# Mutating an antibody Fv against a Flavobacteriaceae response regulator receiver domain-containing protein

Target sequence: MIHMKKMKIAIVDDNIVFRKLTKIAIEHSDSKDVEVLLFENGQEAFDYIKTYIEDKEQLPKVILLDLNMPVMDGWQFLEETLPINKSHSLNLVIYIVSSSNNDEDIERAKTLSDVKGYLVKPINITQINSLIAELQ

Starting Fv, with its heavy (H:) and light (L:) chains each numbered sequentially: VH: EVQLVESGGGLVQPGRSLRLSCTTSGFDFNDFYMSWFRQAPGKGLEWVGFIRNIFDSSTAEYAAFVKGRFTISRDDSRSIAYLQMTSLKPEDTAVYYCSRLDDLYAYFDYWGQGTLVTVSS VL: DILMTQTPLSLSVTPGQPASISCKSSQSSVFKFGNNDTYWYLQKPGQSPQLLIYETSKRASGVPERFSGSGSGTDFTLKIRRVEAEDVGVYYCMQQFGVTFTFGQGTKVEIK

Predicted complex (target, then binder):
């Protein structure tokens, strides 16, 4: 029996239509063997990470993170998650996918080594698929 | 079934203001960004700006030539987008189009028929 | 400022013959901190623009197979394999750069 392991990608965004369409677009890429996890806000994503903190196979390798969300926004999520990413060597890679185009948010993101990019909405799904392909 | 209809165009004097409306139907307006374009008589297309949906706090982005003179807004309860133009100049004379903007593929798939704005003395 | 340059600006084609339109951008987009893709629009006489091509090479719904797009970097091409009378109009390339959108000047296609 050959066991094929899929790379997990998390989408953390409060827009249900955007989450579902982005998942479909990623999963239908010809060159990828990926699984997409969906979270409505930072709290859901953080709770998932805490639940599987000792089972890294269940954790996403890549997190596409919105900034403006209810309950726990993207900055709060980063504040809670990045220390755990370091202390438990989770190797989570974060791309911010946000409507915020202001220089303060972009410069703040650049100070965080775990944040590998900042994509401003409206996004281009081809660009996201290229990022994913580079990490495989 | 997807429809966008621009209205509010007309003849205005330089320095005055005008508000255009984009009335939509046949799709879930709340899921889309909305964009404005213009085309001066005999000239090419030019992007004016867009407004994001309510999930992205309805923030707007503008082309450089706007320089604070135009404001895009939306009324989600009525499925209408607006272009408020102030300090109008003769070079703003154009047919103005609205289109919906898909935030995942960043394209403009449906356009209205346009409304003519003429800025002249 | 980003410029999109189309060539030719005007094209007169015998029905059934191929047509090719070039679009060059003054700079390439950076995918990590920007968005990029090339789009083609057709504006038929007296009509609003209509989307032909998105993601450089994908045809929009209802667009005939005779239209194809290609390119990479700063150079992009729209081809019409066999021009038909209904294909007359002005063709625009467009590209996204971050949160802004820029059109080329347009290429007028006529039947001779």
């Amino acid at each position: 029996m050959i066991h094929m392991k899929k790379m997990k990608i998390a989408i953390v965004d409060d827009n249900i239509v955007f989450r579902k369409l982005t998942k479909i677009a990623i999963e239908h890429s010809d060159s990828k063997d990926v699984e997409v996890l969906l979270f409505e806000n930072g709290q859901e994503a953080f709770d998932y990470i805490k639940t599987y903190i000792e089972d890294k196979e269940q954790l996403p390798k890549v997190i596409l993170l919105d900034l403006n969300m209810p309950v726990m926004d993207g900055w709060q999520f980063l504040e809670e998650t990045l220390p755990i990413n370091k202390s438990h060597s989770l190797n989570l890679v974060i791309y911010i996918v946000s409507s915020s185009n202001n220089d303060e948010d972009i410069e703040r993101a650049k100070t965080l080594s775990d944040v590998k990019g900042y994509l401003v909405k409206p996004i281009n799904i081809t660009q996201i698929n290229s990022l994913i392909a580079e990490l495989q | 079934e997807v429809q966008l209809v621009e209205s509010g165009g007309g003849l205005v004097q330089p320095g005055r203001s005008l508000r255009l409306s984009c009335t939509t139907s046949g799709f879930d307006f709340n899921d889309f960004y909305m964009s404005w374009f213009r085309q001066a008589p005999g000239k090419g297309l030019e992007w004016v700006g867009f407004i994001r949906n309510i999930f992205d706090s309805s923030t707007a982005e503008y082309a450089a030539f706007v320089k604070g003179r135009f404001t895009i807004s939306r009324d989600d309860s009525r499925s209408i987008a607006y272009l408020q133009m102030t300090s109008l100049k003769p070079e703003d004379t154009a047919v103005y189009y609205c289109s919906r903007l898909d935030d995942l593929y960043a394209y403009f798939d449906y356009w209205g028929q346009g409304t003519l704005v003429t800025v002249s003395s | 400022d980003i410029l999109m340059t189309q060539t030719p600006l005007s094209l007169s084609v015998t029905p059934g013959q191929p047509a090719s339109i070039s679009c060059k951008s003054s700079q390439s987009s950076v995918f990590k901190f920007g968005n990029n893709d090339t789009y083609w629009y057709l504006q038929k006489p007296g009509q609003s623009p209509q989307l032909l091509i998105y993601e450089t090479s994908k045809r929009a719904s209802g667009v005939p197979e005779r239209f194809s797009g290609s390119g990479s970097g700063t150079d992009f091409t729209l081809k019409i394999r066999r021009v038909e009378a209904e294909d007359v109009g002005v063709y625009y390339c467009m590209q996204q750069f971050g949160v802004t959108f820029t059109f080329g000047q347009g290429t007028k296609v006529e039947i001779k």

All structures and effects described here come from computation, not from experiment.

## H:F55G and L:D37L

In the starting design, our first reference, H:F55 in CDR-H2 rests against target N15, and L:D37 in CDR-L1 hydrogen-bonds to target N124. Together, H:F55G and L:D37L are predicted to render the Fv more potent at binding, and this variant becomes the reference.

H:G55 only grazes target D14 and N15, while L:L37 lies against target N124 and T126. Target N124 also finds a new hydrogen-bond partner in L:Y39. Leucine may thus add nonpolar contact without leaving that amide unpaired, although neither mutation is tested alone.

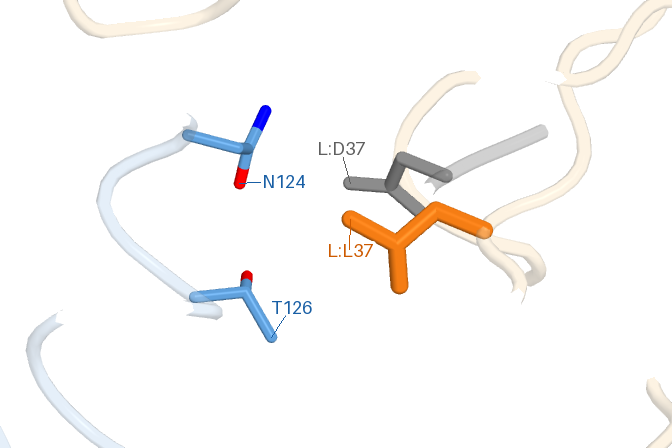
L:D37L beside target N124 and T126, with the old side chain in gray, the new one in orange and target residues in blue. Only one of the repeated predictions is pictured each time, with dashes for its possible hydrogen bonds; the description keeps to bonds found in a majority of the models.

## H:L101Y

H:L101 in CDR-H3 just brushes target P122. If H:L101Y is made, binding is expected to be poorer, so the reference stands.

Tyrosine meets the proline more fully, but the backbone hydrogen bond between H:D103 and target I123 disappears, as do contacts with target S99 and K121. The larger ring may make room for itself by displacing its neighbors.

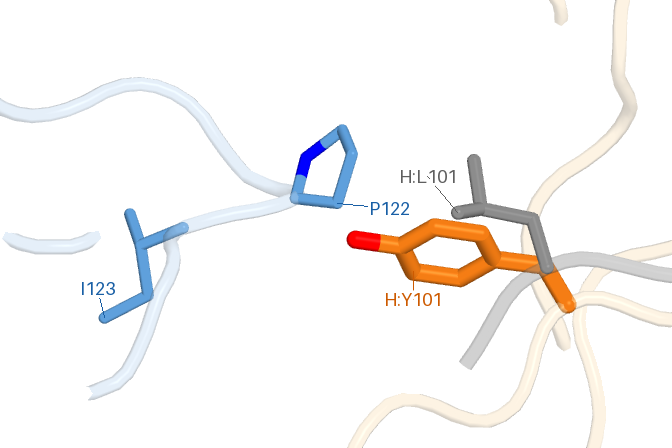
H:L101Y beside target P122 and I123.

## H:F50Q and H:Y105H

H:F50 in CDR-H2 sits against target P122. H:Y105 in CDR-H3 touches target I125 and hydrogen-bonds through its backbone to target N124. If the Fv takes on H:F50Q and H:Y105H, its modelled engagement is impaired, and neither is kept.

H:Q50 scarcely reaches the proline, and H:H105 keeps the backbone bond but loses target I125. Contacts also shift elsewhere, with L:F31 now meeting target K110, G117 and Y118. The more polar replacements probably suit these nonpolar partners less well, though their effects cannot be separated.

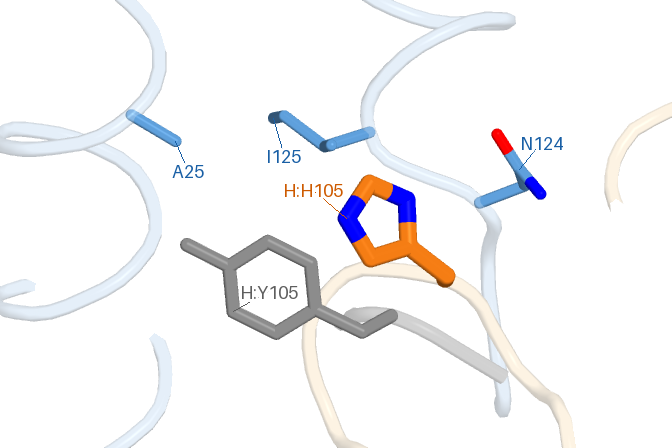
H:Y105H beside target A25, N124 and I125.

## H:A106T and L:K32P

H:A106 in CDR-H3 has no stable contact, and L:K32 in CDR-L1 only skims target Y118. H:A106T with L:K32P makes the Fv a more potent binder in the predictions, and both enter the reference.

H:T106 fits against target P122 and N124 and hydrogen-bonds to the latter. L:P32 lightly touches target L119, while its neighbors L:F31 and L:F33 gain contacts with target Q127 and E134, respectively. Threonine may fill a small, partly polar gap and proline may steady its loop; either could account for the gain.

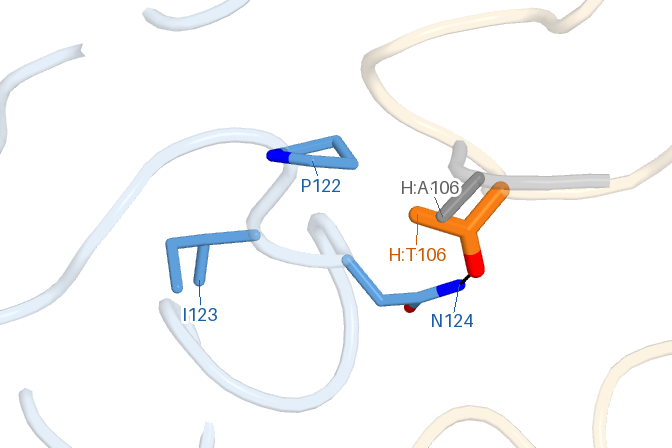
H:A106T beside target P122, I123 and N124.

## H:Y33G and H:Y105F

H:Y33 in CDR-H1 leans on target P122, and H:Y105 on target I125. If H:Y33G and H:Y105F are made, predicted binding is far poorer, and the pair is discarded.

H:F105 retains the contacts of tyrosine, whereas H:G33 makes no lasting contact. Removing the ring beside target P122 is therefore the likelier cause, perhaps compounded by the flexibility of glycine, but no variant isolates it.

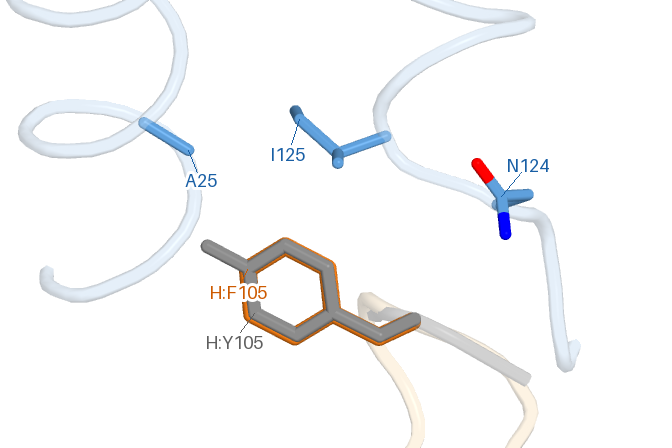
H:Y105F beside target A25, N124 and I125.

## L:F31K

L:F31 in CDR-L1 nestles among target L119, Q127 and L131. If the Fv takes on L:F31K, its engagement is expected to be impaired, so phenylalanine stays.

Lysine finds no stable partner, and a hydrogen bond from H:S57 to target N68 is also lost. A charged side chain is costly to strip of water, which probably makes it a poor match for this leucine-lined patch.

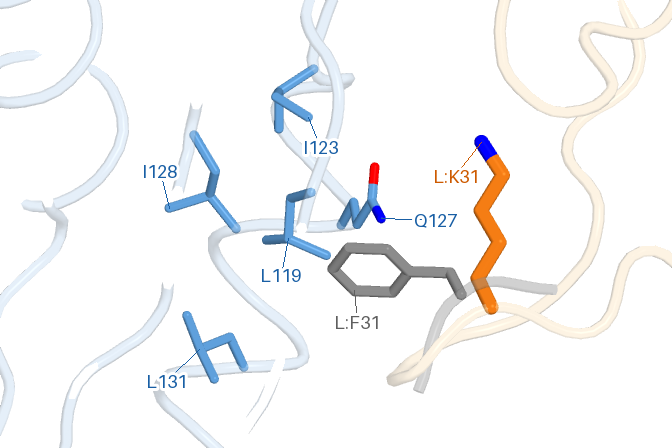
L:F31K beside target L119, I123, Q127, I128 and L131.

## H:D103F

H:D103 in CDR-H3 makes only glancing contact with target F18, P122 and I123. H:D103F is predicted to render the Fv more potent at binding and joins the reference.

The new ring settles against V17, F18 and L21 on a target helix, although H:L104 gives up its own contact with target F18. As a lone mutation, H:D103F can take the credit. The likely reason is that a hydrophobic surface is now covered by an aromatic ring instead of facing a carboxylate.

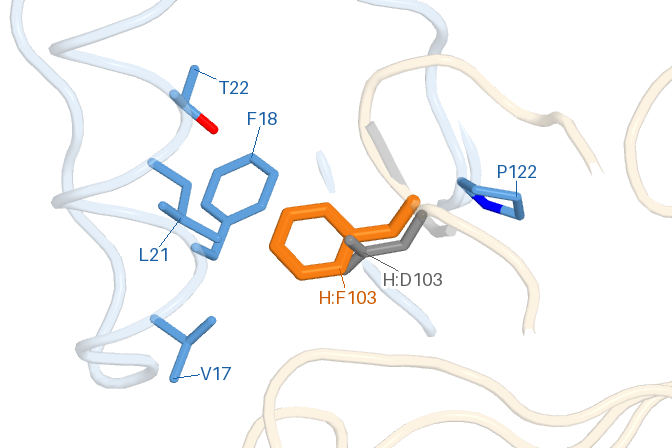
H:D103F beside target V17, F18, L21, T22 and P122.

## H:D56Q

H:D56 in CDR-H2 forms a salt bridge with target K121 and a hydrogen bond with target N15, but lies near the like charge of target D13. With H:D56Q, computed binding is poorer, and the reference keeps aspartate.

Glutamine still touches and hydrogen-bonds to target K121, but the salt bridge is gone, and target N15 loses its bonds to both this position and H:N53. That network appears to be worth more than relief from the nearby repulsion.

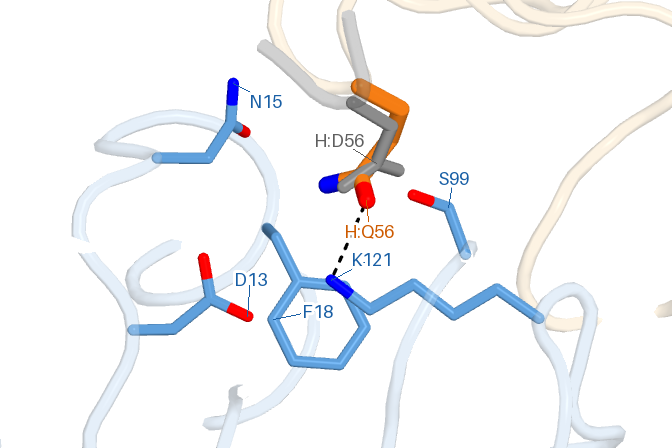
H:D56Q beside target D13, N15 and K121.

## H:D56H and H:L104E

H:D56 pairs with target K121, while H:L104 in CDR-H3 contacts target L21 and T22 and bonds backbone to backbone with target I125. If the Fv takes on H:D56H and H:L104E, its predicted engagement is severely impaired. Neither is carried forward.

This variant cannot be placed reliably on the target, so its contacts are unknown. Plausibly, it both breaks the salt bridge and pushes a charge against a largely nonpolar surface.

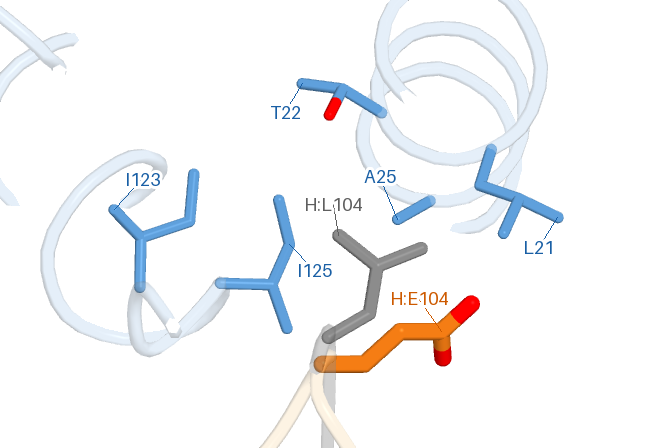
H:L104E beside target L21, T22 and I125.

## L:F33Y

L:F33 in CDR-L1 lies against target Y95, S130, L131 and E134. L:F33Y leaves the Fv neither more nor less potent in the predictions, and the reference is unchanged.

Tyrosine adds a hydrogen bond to target Y95 and keeps the other contacts except target S130. The new bond may merely repay the cost of taking the hydroxyl out of water.

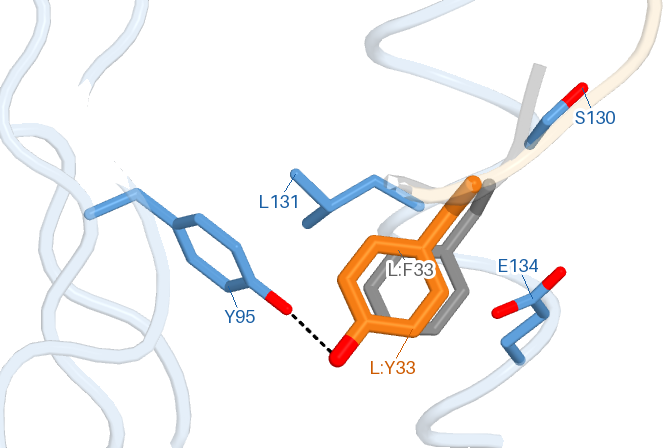
L:F33Y beside target Y95, S130, L131 and E134.

## H:T106S

H:T106 touches target P122 and hydrogen-bonds to target N124. If H:T106S is made, binding is expected to be comparable, and threonine is retained.

Serine bonds to the backbone of target I123 instead. Elsewhere, H:F103 gains contact with target P122, while H:Y105 loses its bond to target N124. Such exchanges seem to cancel out, suggesting that threonine's methyl group is dispensable.

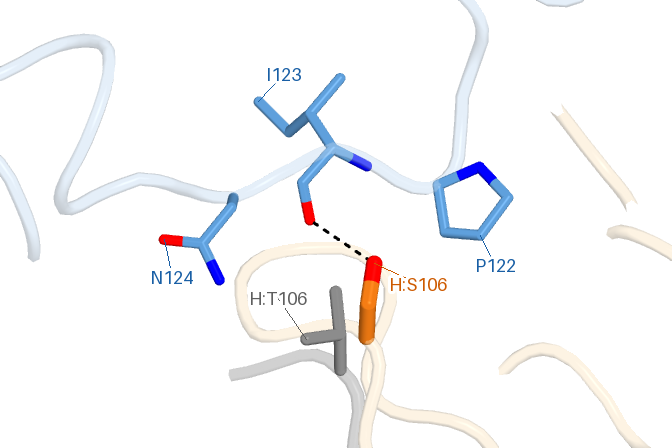
H:T106S beside target P122, I123 and N124.

## H:Y105L

H:Y105 rests on target I125, with its backbone bonded to target N124. If the Fv takes on H:Y105L, its modelled engagement is preserved, and the reference remains as it is.

Leucine keeps the backbone bond and drops the contact with target I125. The ring therefore seems to contribute little, which points toward H:F50Q and H:Y33G as the costly members of the earlier pairs.

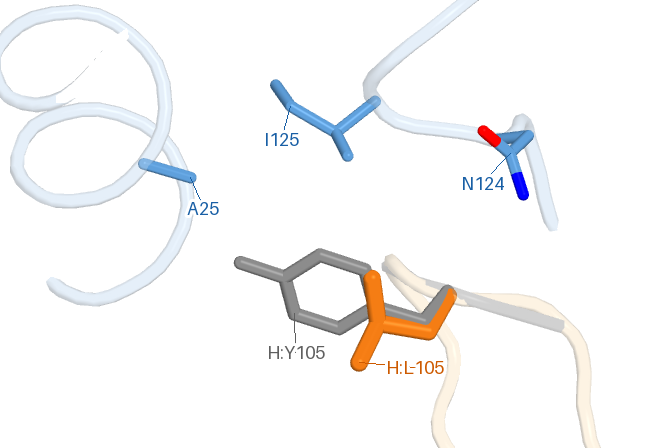
H:Y105L beside target A25, N124 and I125.

## L:V99I

L:V99 in CDR-L3 contacts target V120. L:V99I makes no clear difference to predicted potency and is not adopted.

Isoleucine meets the same valine, while H:E61 loses a hydrogen bond to target N101. The extra carbon apparently finds little more surface to cover.

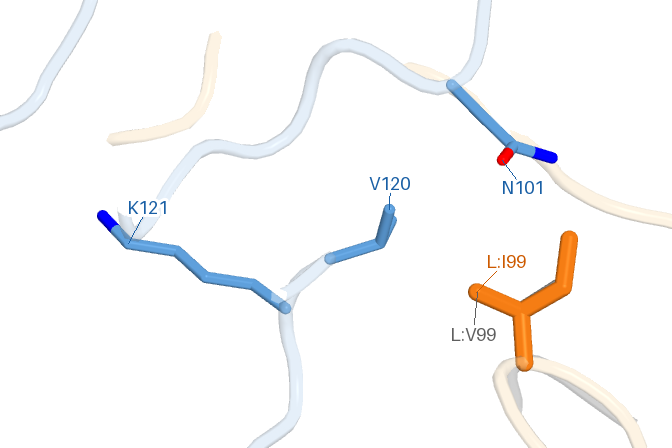
L:V99I beside target N101, V120 and K121.

## L:F31A and L:L37I

In the current reference, L:F31 touches target I123 and Q127, and L:L37 touches target N124, T126 and Q127. If L:F31A and L:L37I are made, computed binding is comparable, so the reference holds.

Alanine hardly reaches target Q127, and isoleucine stays against target N124 and T126. Since the ring can go in this setting, the earlier cost of L:F31K may owe more to adding lysine than to losing phenylalanine.

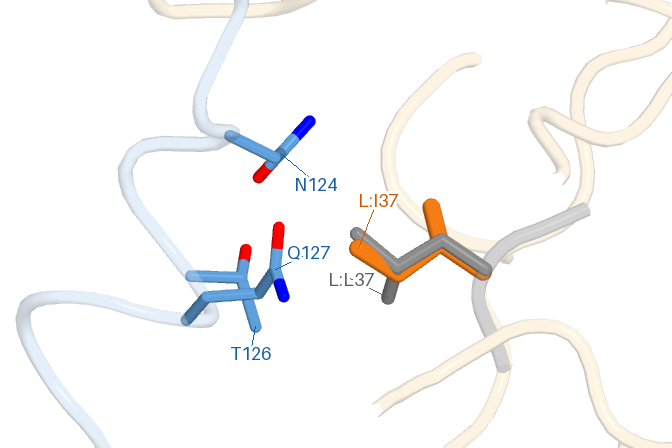
L:L37I beside target N124, T126 and Q127.

## L:Q96T

L:Q96 in CDR-L3 hydrogen-bonds to the backbone of target P122. With L:Q96T, engagement is expected to be preserved, and the reference keeps glutamine.

The shorter threonine has no persistent contact, and L:P32 and L:E55 no longer rest on target L119 and N124, respectively. The contacts do not explain why these losses are tolerated.

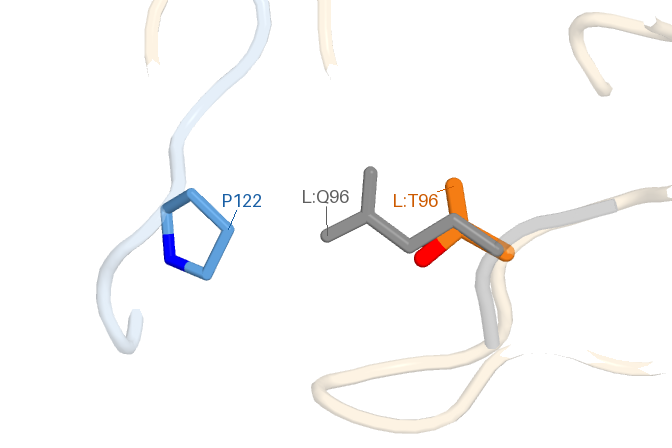
L:Q96T beside target P122.

## The resulting design

The best design carries H:F55G, H:D103F, H:A106T, L:K32P and L:D37L. It is predicted to bind far better than the starting Fv, and its interface is modelled with confidence.

Its sequence: VH: EVQLVESGGGLVQPGRSLRLSCTTSGFDFNDFYMSWFRQAPGKGLEWVGFIRNIGDSSTAEYAAFVKGRFTISRDDSRSIAYLQMTSLKPEDTAVYYCSRLDFLYTYFDYWGQGTLVTVSS VL: DILMTQTPLSLSVTPGQPASISCKSSQSSVFPFGNNLTYWYLQKPGQSPQLLIYETSKRASGVPERFSGSGSGTDFTLKIRRVEAEDVGVYYCMQQFGVTFTFGQGTKVEIK

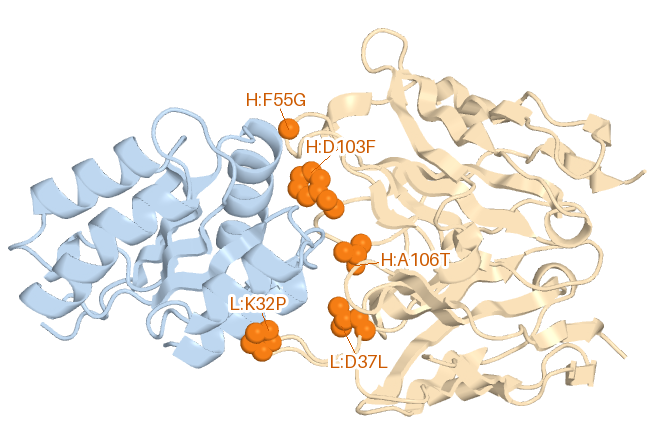
The final complex, with the target in pale blue, the Fv in pale orange and side chains that differ from the start as orange spheres.

## What the predictions favor against this target

The predictions favor hydrophobic cover for the target helix bearing V17, F18 and L21, supplied by H:F103 with H:L104 beside it. They also favor an acidic H:D56 opposite target K121. Aromatic rings at H:Y33 and H:F50 appear to matter around target P122, although that evidence, like the evidence for H:L104, comes from paired mutations.

Near target N124, the favored designs have a small hydroxyl-bearing residue at H:106 and leucine or isoleucine at L:37. H:G55 and L:P32 accompany predicted gains, but their own contributions are unresolved. There is some latitude at H:105, L:33, L:96 and L:99.

The changes to avoid are charges facing the nonpolar patches at H:103, H:104 and L:31, a bulky ring at H:101, and removal of either the salt bridge to target K121 or the rings around target P122.